# Side-chain changes in a minibinder against a Nocardioides MBL fold metallo-hydrolase

A loop histidine flanked by two glycines marks the binding site on this MBL fold metallo-hydrolase from Nocardioides. Beside it lie strands rich in valine, leucine and isoleucine.

The target sequence, possibly one domain of the protein, is: PATHGFSSVVAIDLGDRVIELIHPGRGHTAGDLVVRVPDADVMVAGDLVEESDKPFIGDDSFPLEWPLTLDLVIGLMTASTVVVPGHGQLIDLDYVQDQRVELGIIAETIRDLASRGVPVSQALEQGEWPWDPALLASAVRLGYEHLPRAQKRLPLV

The 66-residue minibinder starts as: GSASLTISPDGEITFEDDDDDDESSIRQIFEKDGKVYVRLYDEDTDKPYNSVIISKDAITIILNKR

Here is the predicted structure of the unmutated complex.
């Protein structure tokens, strides 16, 4: 799969504290940012993670890349990291890992359906999803659109 | 769409979206009087939702109820 494997880091120095602004990849949008405060072990993750509901996969999202983007984010954390999500209460590494797993299942289900020749119009009904399928219309459409052509073909075609 | 992060000459960091639908919830990061303000916006209402204020001495996290 294609990964936009760049990260941009900008540091703001407040003296005894450094603040890192990090673009870890694409997920919720093309421009997702996290703000990391290393000495305090705090991460402001924005809409890359959600506490109040499931992450929102909208028309501007990258559902096939999002799990990989979260792998980078998770790699910056410890078990003690305090994470500020886009909405809701503070969360931790275990919570982010659980959401990464769910987004990963969504991405792999899309890949599996496409590789078996299931048309995008039937994918929501034929997939086994970790969330209510009503939440996944954009994910399925974008996932099919973003897949490389070779991953959509049946082996005999 | 695409999005970009801009650092102004006075040190203010802004998030710019060239498409209305590509915005991150972290849409404004700026420094004022030794503090960095991070504002998270509810994408449905375009209003700040959560905020974090970071200084050398403290991190204040403000969680707003919907």
């Amino acid at each position: 799969p294609a990964t936009h494997g760049f990260s941009s880091v900008v540091a703001i120095d407040l003296g005894d504290r450094v603040i890192e602004l990090i673009h870890p990849g694409r997920g919720h949008t093309a421009g997702d940012l996290v703000v990391r405060v290393p000495d305090a072990d705090v991460m402001v993750a924005g809409d890359l993670v959600e506490e109040s509901d499931k992450p929102f996969i909208g028309d501007d999202s990258f559902p096939l890349e999002w799990p990989l983007t979260l792998d980078l984010v998770i790699g910056l954390m410890t078990a003690s990291t305090v994470v500020v999500p886009g909405h809701g209460q503070l969360i931790d590494l275990d919570y982010v890992q659980d959401q990464r797993v769910e987004l990963g299942i969504i991405a792999e289900t899309i890949r599996d359906l496409a590789s078996r020749g299931v048309p995008v119009s039937q994918a929501l009904e034929q997939g086994e999803w970790p969330w209510d399928p009503a939440l996944l219309a954009s994910a399925v459409r974008l996932g099919y659109e973003h897949l490389p052509r070779a991953q959509k073909r049946l082996p005999l075609v | 769409g695409s999005a970009s992060l801009t650092i102004s000459p006075d040190g203010e960091i802004t998030f710019e979206d060239d498409d209305d639908d590509d915005e991150s919830s972290i849409r404004q990061i700026f420094e004022k009087d030794g503090k960095v303000y991070v504002r998270l916006y509810d994408e449905d209402t375009d209003k700040p939702y959560n905020s974090v204020i970071i200084s050398k001495d403290a991190i204040t996290i403000i969680l707003n109820k919907r």

All structures are computed, and the binding outcomes drawn from them are predictions rather than measurements. Every change is made in the binder, on the best design so far, and target residues are always identified as such.

## Arg27Lys and Asn50Tyr

Relative to the starting design, these changes leave the predicted association about the same. Asn50 hydrogen-bonds to the backbone of target Pro85, whereas Tyr50 bonds to that of target Gly88 and lies against target Val84, Pro85 and Leu90. Binder Val52 loses target Val84, perhaps offsetting the gain. Neither residue at 27 makes lasting contact.

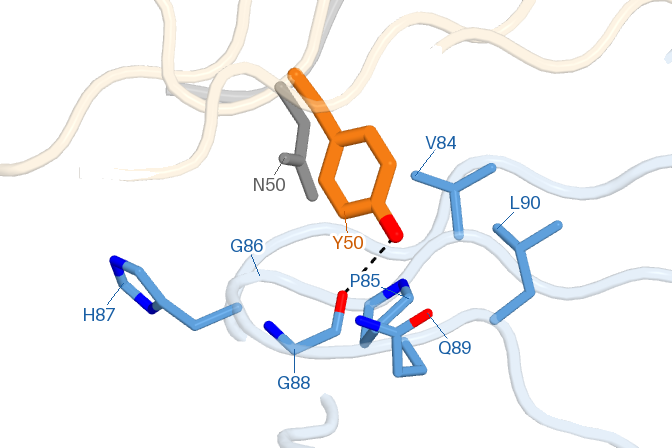
Asn50Tyr, with the old side chain gray, the new one orange and target residues Val84 to Leu90 blue. Only one of the repeated predictions is pictured each time, with dashes for its possible hydrogen bonds; only those that persist from model to model count as bonds in the text.

## Asn50Leu and Val52Ser

This variant is expected to bind far more weakly than the starting design. It cannot be placed reliably, so any explanation is tentative. Both changes lie in strand 5, where leucine cannot form the asparagine's hydrogen bond and polar serine probably suits target Val44 and Val84 poorly.

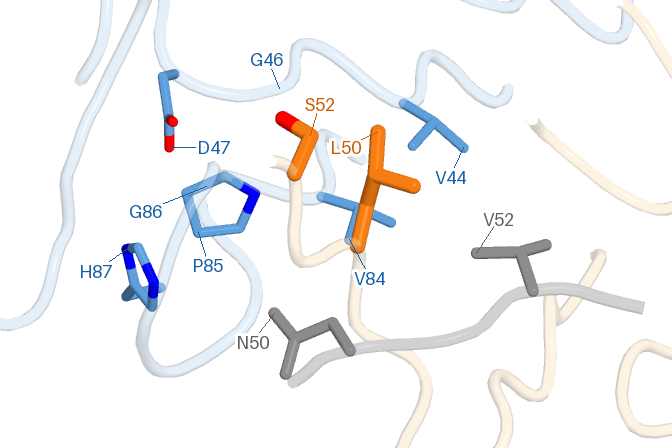
Asn50Leu and Val52Ser near target Val44, Val84 and Pro85.

## Asp21Pro, Leu40Lys and Arg66Tyr

Under these changes, predicted binding is essentially unaffected. The pose shifts, position 40 leaves target Val44, and position 66 leaves target His87. Electrostatics may compensate, since Pro21 removes a negative charge near target Asp60 and binder Arg27 gains a salt bridge to target Asp47.

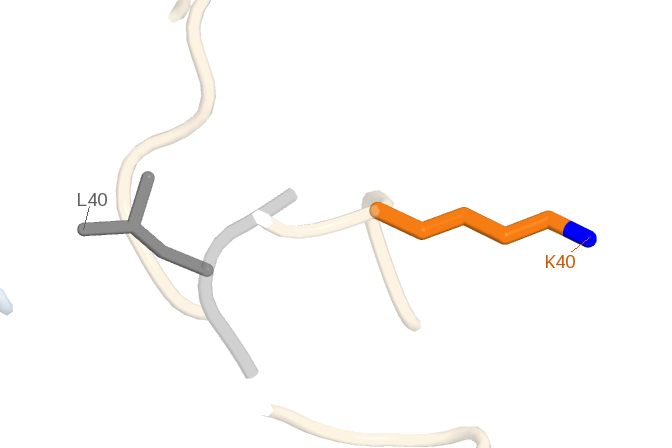
Leu40Lys, with the old binder laid onto the new pose.

## Leu5Ile and Thr45Asp

In this variant, the modelled association is about as strong as in the starting design, which remains the reference. In strand 1, Ile5 keeps the leucine's contact with target Leu33 but loses target Leu21. Loop position 45 has no stable contact either way.

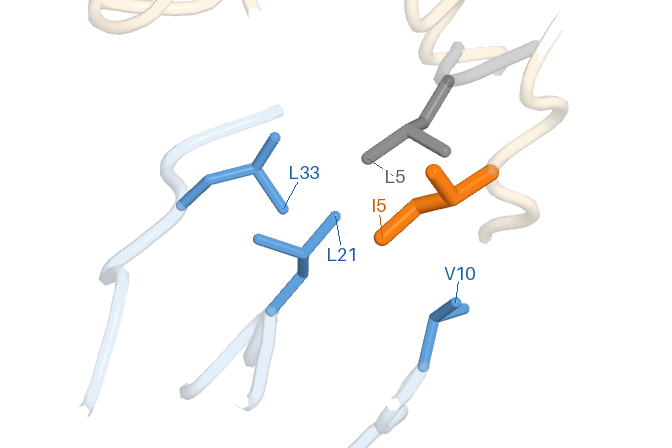
Leu5Ile near target Val10, Leu21 and Leu33.

## Leu5Ile, Asn50Tyr and Ser55Thr

This combination is predicted to be a better binder and is carried forward. Tyr50 again covers target Val84, Pro85 and Leu90, while Thr55 keeps the serine's backbone hydrogen bond to target Arg17. New hydrogen bonds join binder Ala3 to target Ser8 and binder Tyr49 to target Gly88. The first two changes have each appeared in a neutral design, but none of the three is isolated.

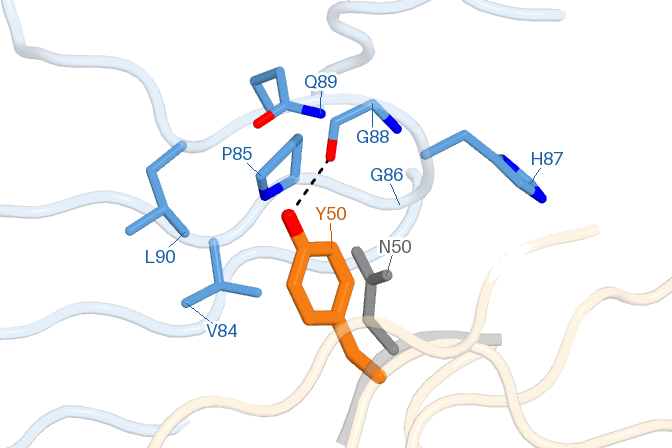
Asn50Tyr beside target Val84, Pro85, Gly88 and Leu90.

## Gly1Ser and Lys47Arg

Relative to the best design so far, this pair does not appreciably alter the predicted association and is dropped. Gly1 only grazes target Phe6, and Ser1, Lys47 and Arg47 make no lasting contact, so little seems to be at stake.

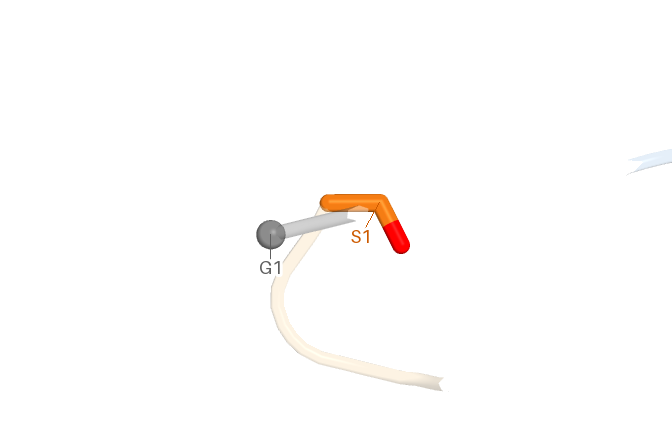
Gly1Ser in close-up.

## Lys56Phe and Ile61Met

This variant is expected to bind far more weakly than the best design so far. Beforehand, Lys56 rests on target Leu14, and Ile61 on target Val84 and Leu90; afterwards no reliable pose emerges. A bulky ring in the loop or a flexible methionine in strand 6 could each disturb the fit.

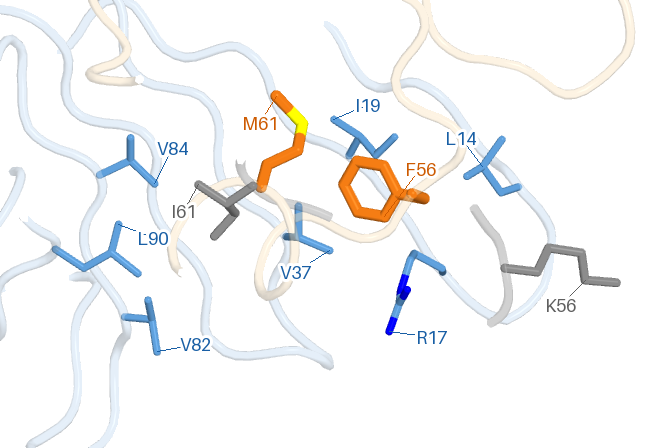
Lys56Phe and Ile61Met laid onto the earlier pose, near target Leu14, Val84 and Leu90.

## Val36Phe and Ile54Val

Under these changes, predicted binding is worse. Phe36 keeps target Ile12 and Ile19 but loses target Leu14, despite its size. Val54 keeps target Ile19 and Val37 and adds target Arg17. The original pair may fit this shared hydrophobic patch more snugly.

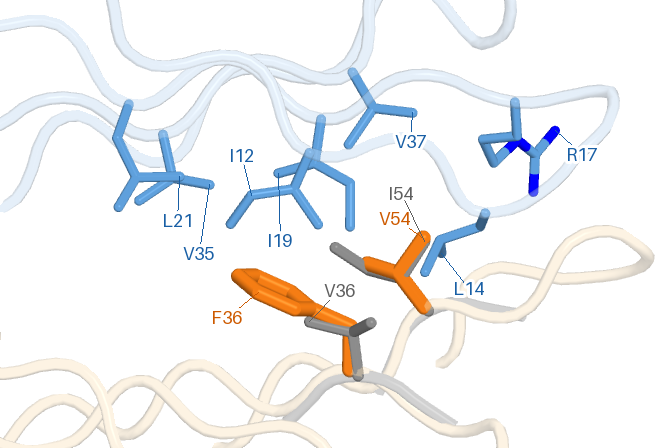
Val36Phe and Ile54Val near target Ile12, Leu14, Ile19 and Val37.

## Ile26His and Glu31Tyr

In this variant, the modelled association is stronger than in the best design so far, and both changes are kept. Glu31 merely brushes target Leu14, whereas Tyr31 lies on target Ile12 and Leu14, a surface that plausibly prefers a ring to a carboxylate. His26 gives up the isoleucine's hydrophobic contacts and only skims target Asp47. Its neighbour Arg27, however, now meets target Leu33 and hydrogen-bonds to the backbone of target Gly31.

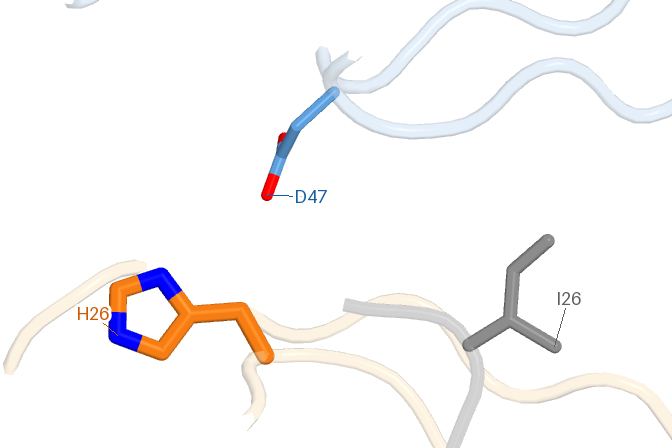
Ile26His near target Asp47, with the old binder laid onto the new pose.

## Tyr31His, Leu40Phe and Ile59Leu

This combination is predicted to be a far worse binder. The smaller, more polar His31 loses target Leu14, and Leu59 loses target Arg17. Phe40 extends to target Gly86, while binder Tyr50 loses target Leu90 and binder Asp42 loses its hydrogen bond to target His87. Crowding by the new ring is possible, but the three effects cannot be separated.

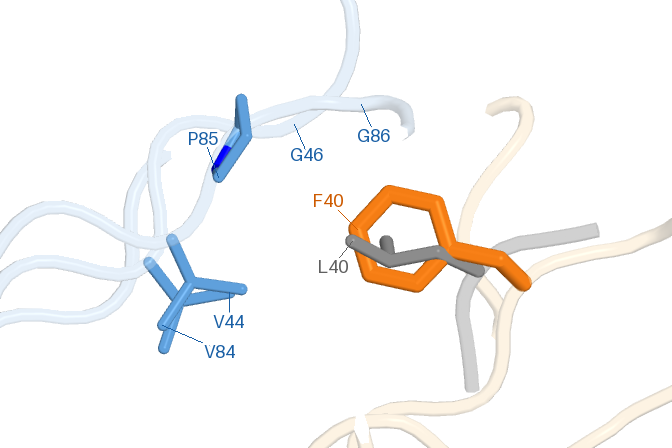
Leu40Phe near target Val44, Gly46 and Gly86.

## Ile29Val and Tyr50Phe

Relative to the best design so far, this pair weakens the predicted association. The shorter Val29 scarcely reaches target Leu21 and Leu33, on which isoleucine sits. Phe50, lacking the hydroxyl, loses the hydrogen bond to target Gly88 and also its contact with target Leu90. Either change could be responsible.

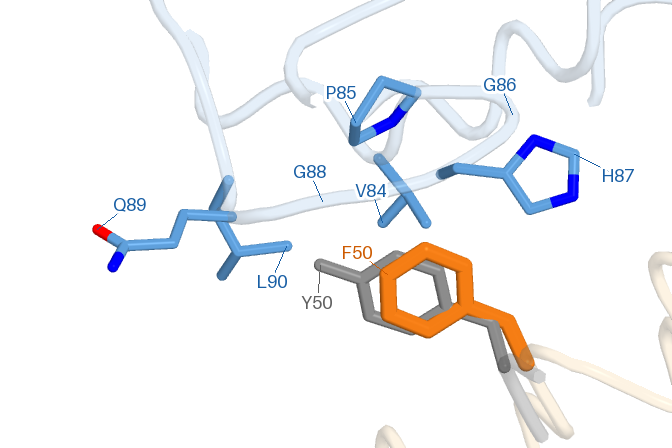
Tyr50Phe beside target Val84, Pro85, Gly88 and Leu90.

## Ala3Tyr and Ala58Asp

This variant is expected to bind more strongly and becomes the best design so far. Where Ala3 touches target Phe6, Tyr3 rests on target Ser8 and hydrogen-bonds to it. Asp58 turns a glancing contact with target Arg17 into a backbone hydrogen bond. Its charge may also suit the arginine, although no salt bridge appears.

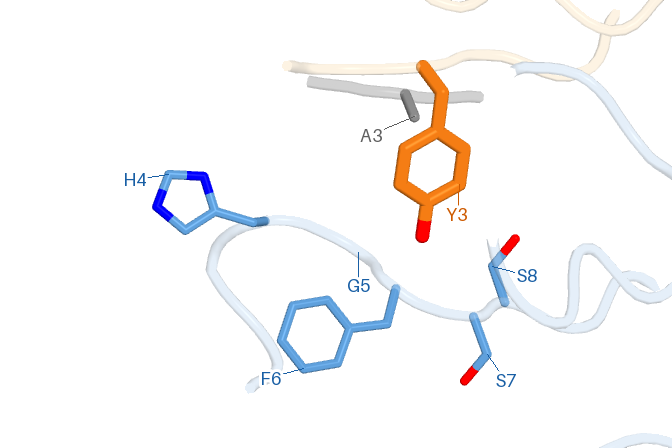
Ala3Tyr beside target residues His4 to Ser8.

## Phe15Val, Asp22Val and Leu63Arg

Under these changes, predicted binding is better, and all three are carried forward. Val22 meets target Ala30 and removes a carboxylate near target Asp60, probably easing repulsion. The long Arg63 lies along target Gly88 and Gln89, which leucine hardly reaches, and hydrogen-bonds to the glycine's backbone. Val15 retains the phenylalanine's contacts with target His23, Gly31 and Leu33. Elsewhere, the Tyr3 side chain moves from target Ser8 to target Arg26.

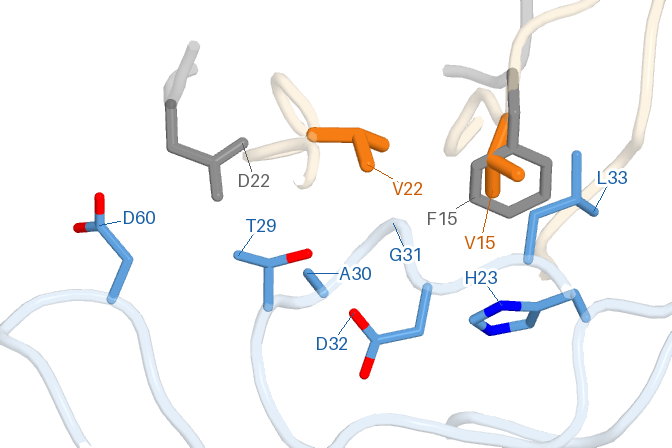
Phe15Val and Asp22Val near target His23, Ala30, Leu33 and Asp60.

## Lys47Arg and Ile62Glu

In this variant, the modelled association is far weaker than in the best design so far. The contacts do not explain this, as neither position steadily engages the target. Lys47Arg has appeared in a neutral design, so suspicion falls on Glu62, which might destabilize strand 6.

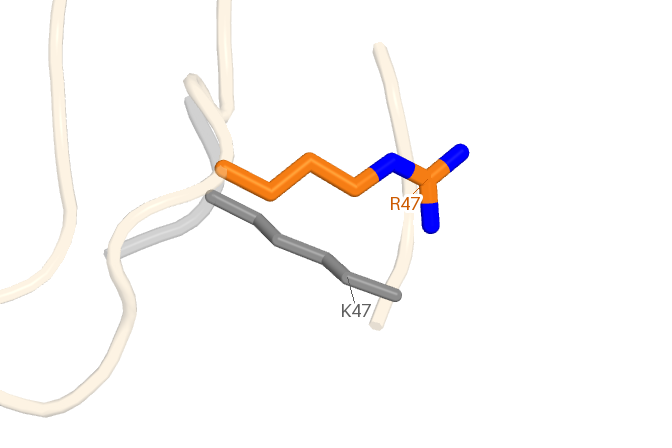
Lys47Arg in close-up.

## Ile5Leu, Tyr31Phe and Tyr50Asn

This combination is predicted to be a far worse binder. Ile5 by now occupies a broad patch including target Val9, Val10, Leu21 and Leu33, whereas Leu5 lies on target His4, Phe6 and Val10. Asn50 still hydrogen-bonds to the target backbone but no longer covers target Pro85 and Leu90. Phe31 keeps target Ile12, so lost packing at 5 and 50 seems the likelier cause.

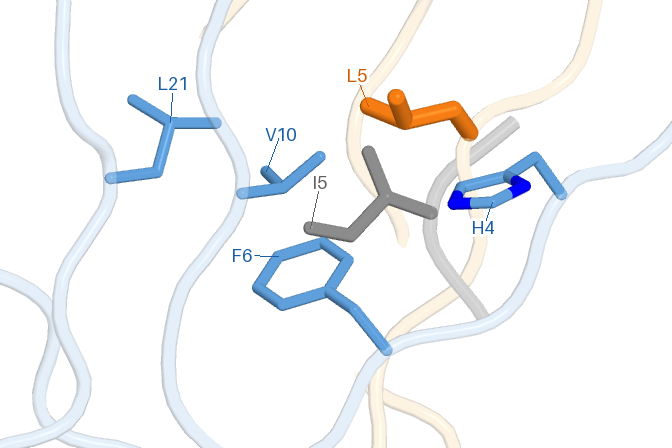
Ile5Leu near target His4, Phe6, Val10 and Leu21, with the old binder laid onto the new pose.

## His26Ile and Lys47Arg

Relative to the best design so far, this pair weakens the predicted association. Ile26 regains target Leu33, Val34, Val35 and Val44, yet binder Ile5 loses target Val9 and Leu21, and binder Tyr3 its hydrogen bond to target Arg26. Arg47 again makes no lasting contact, suggesting that burying residue 26 comes at the expense of strand 1.

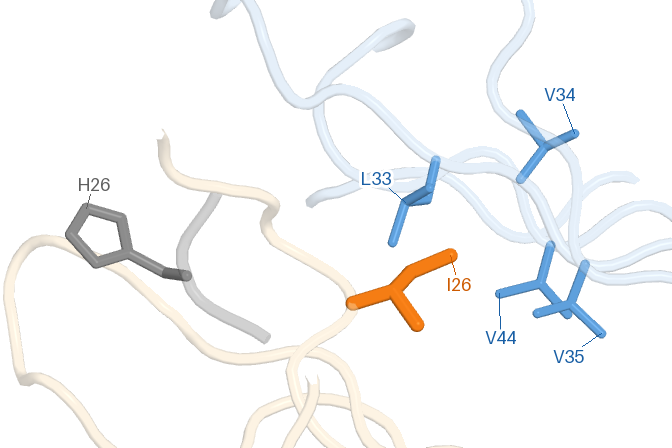
His26Ile near target Leu33, Val34, Val35 and Val44, with the old binder laid onto the new pose.

## Ser2Asn and Tyr50Asn

This variant is expected to bind far more weakly than the best design so far. The pose shifts, Asn2 holds target Phe6 more loosely than serine does, and Asn50 again fails to cover target Pro85 and Leu90. Two large losses now share Tyr50Asn, suggesting that the ring matters in this setting, although its first introduction is neutral.

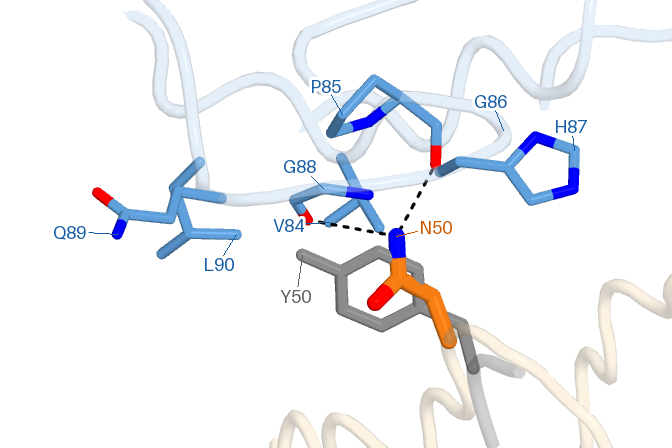
Tyr50Asn beside target Val84, Pro85, Gly88 and Leu90.

## The accumulated changes

The best design overall is the one completed by Phe15Val, Asp22Val and Leu63Arg. It also carries Ala3Tyr, Leu5Ile, Ile26His, Glu31Tyr, Asn50Tyr, Ser55Thr and Ala58Asp. Its interface is confidently modelled, and it is predicted to bind far better than the starting design.

Its sequence is: GSYSITISPDGEITVEDDDDDVESSHRQIFYKDGKVYVRLYDEDTDKPYYSVIITKDDITIIRNKR

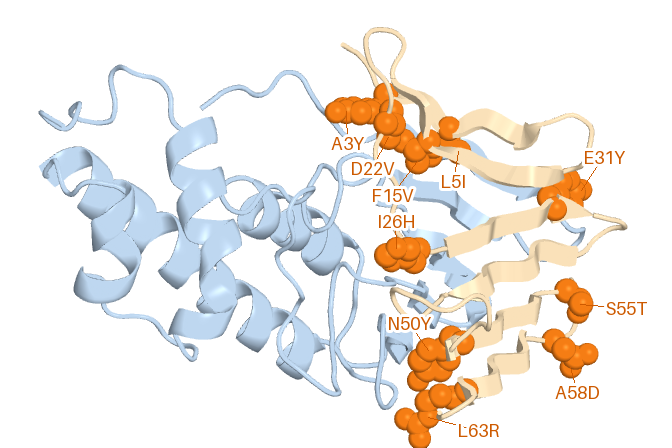
The final complex, with the target pale blue, the binder pale orange and side chains that differ from the start as orange spheres.

The predictions favor a binder that covers the target's hydrophobic strands with branched aliphatic side chains, notably Ile5, Ile29, Val36, Ile54, Ile59 and Ile61. Around these they favor tyrosines: Tyr31 on target Ile12, Tyr3 against target Arg26, and Tyr50, whose ring covers target Val84, Pro85 and Leu90 while its hydroxyl reaches the backbone of target Gly88. A long hydrogen-bond donor at binder position 63, an uncharged residue at 22 and histidine rather than isoleucine at 26 also accompany better predicted binding.

Because every design combines changes, the cautions are inferences. The predictions disfavor larger rings at binder positions 36, 40 and 56, shorter or polar side chains at 29 and 52, methionine at 61, glutamate at 62, and removal of Tyr50 once the interface has formed around it.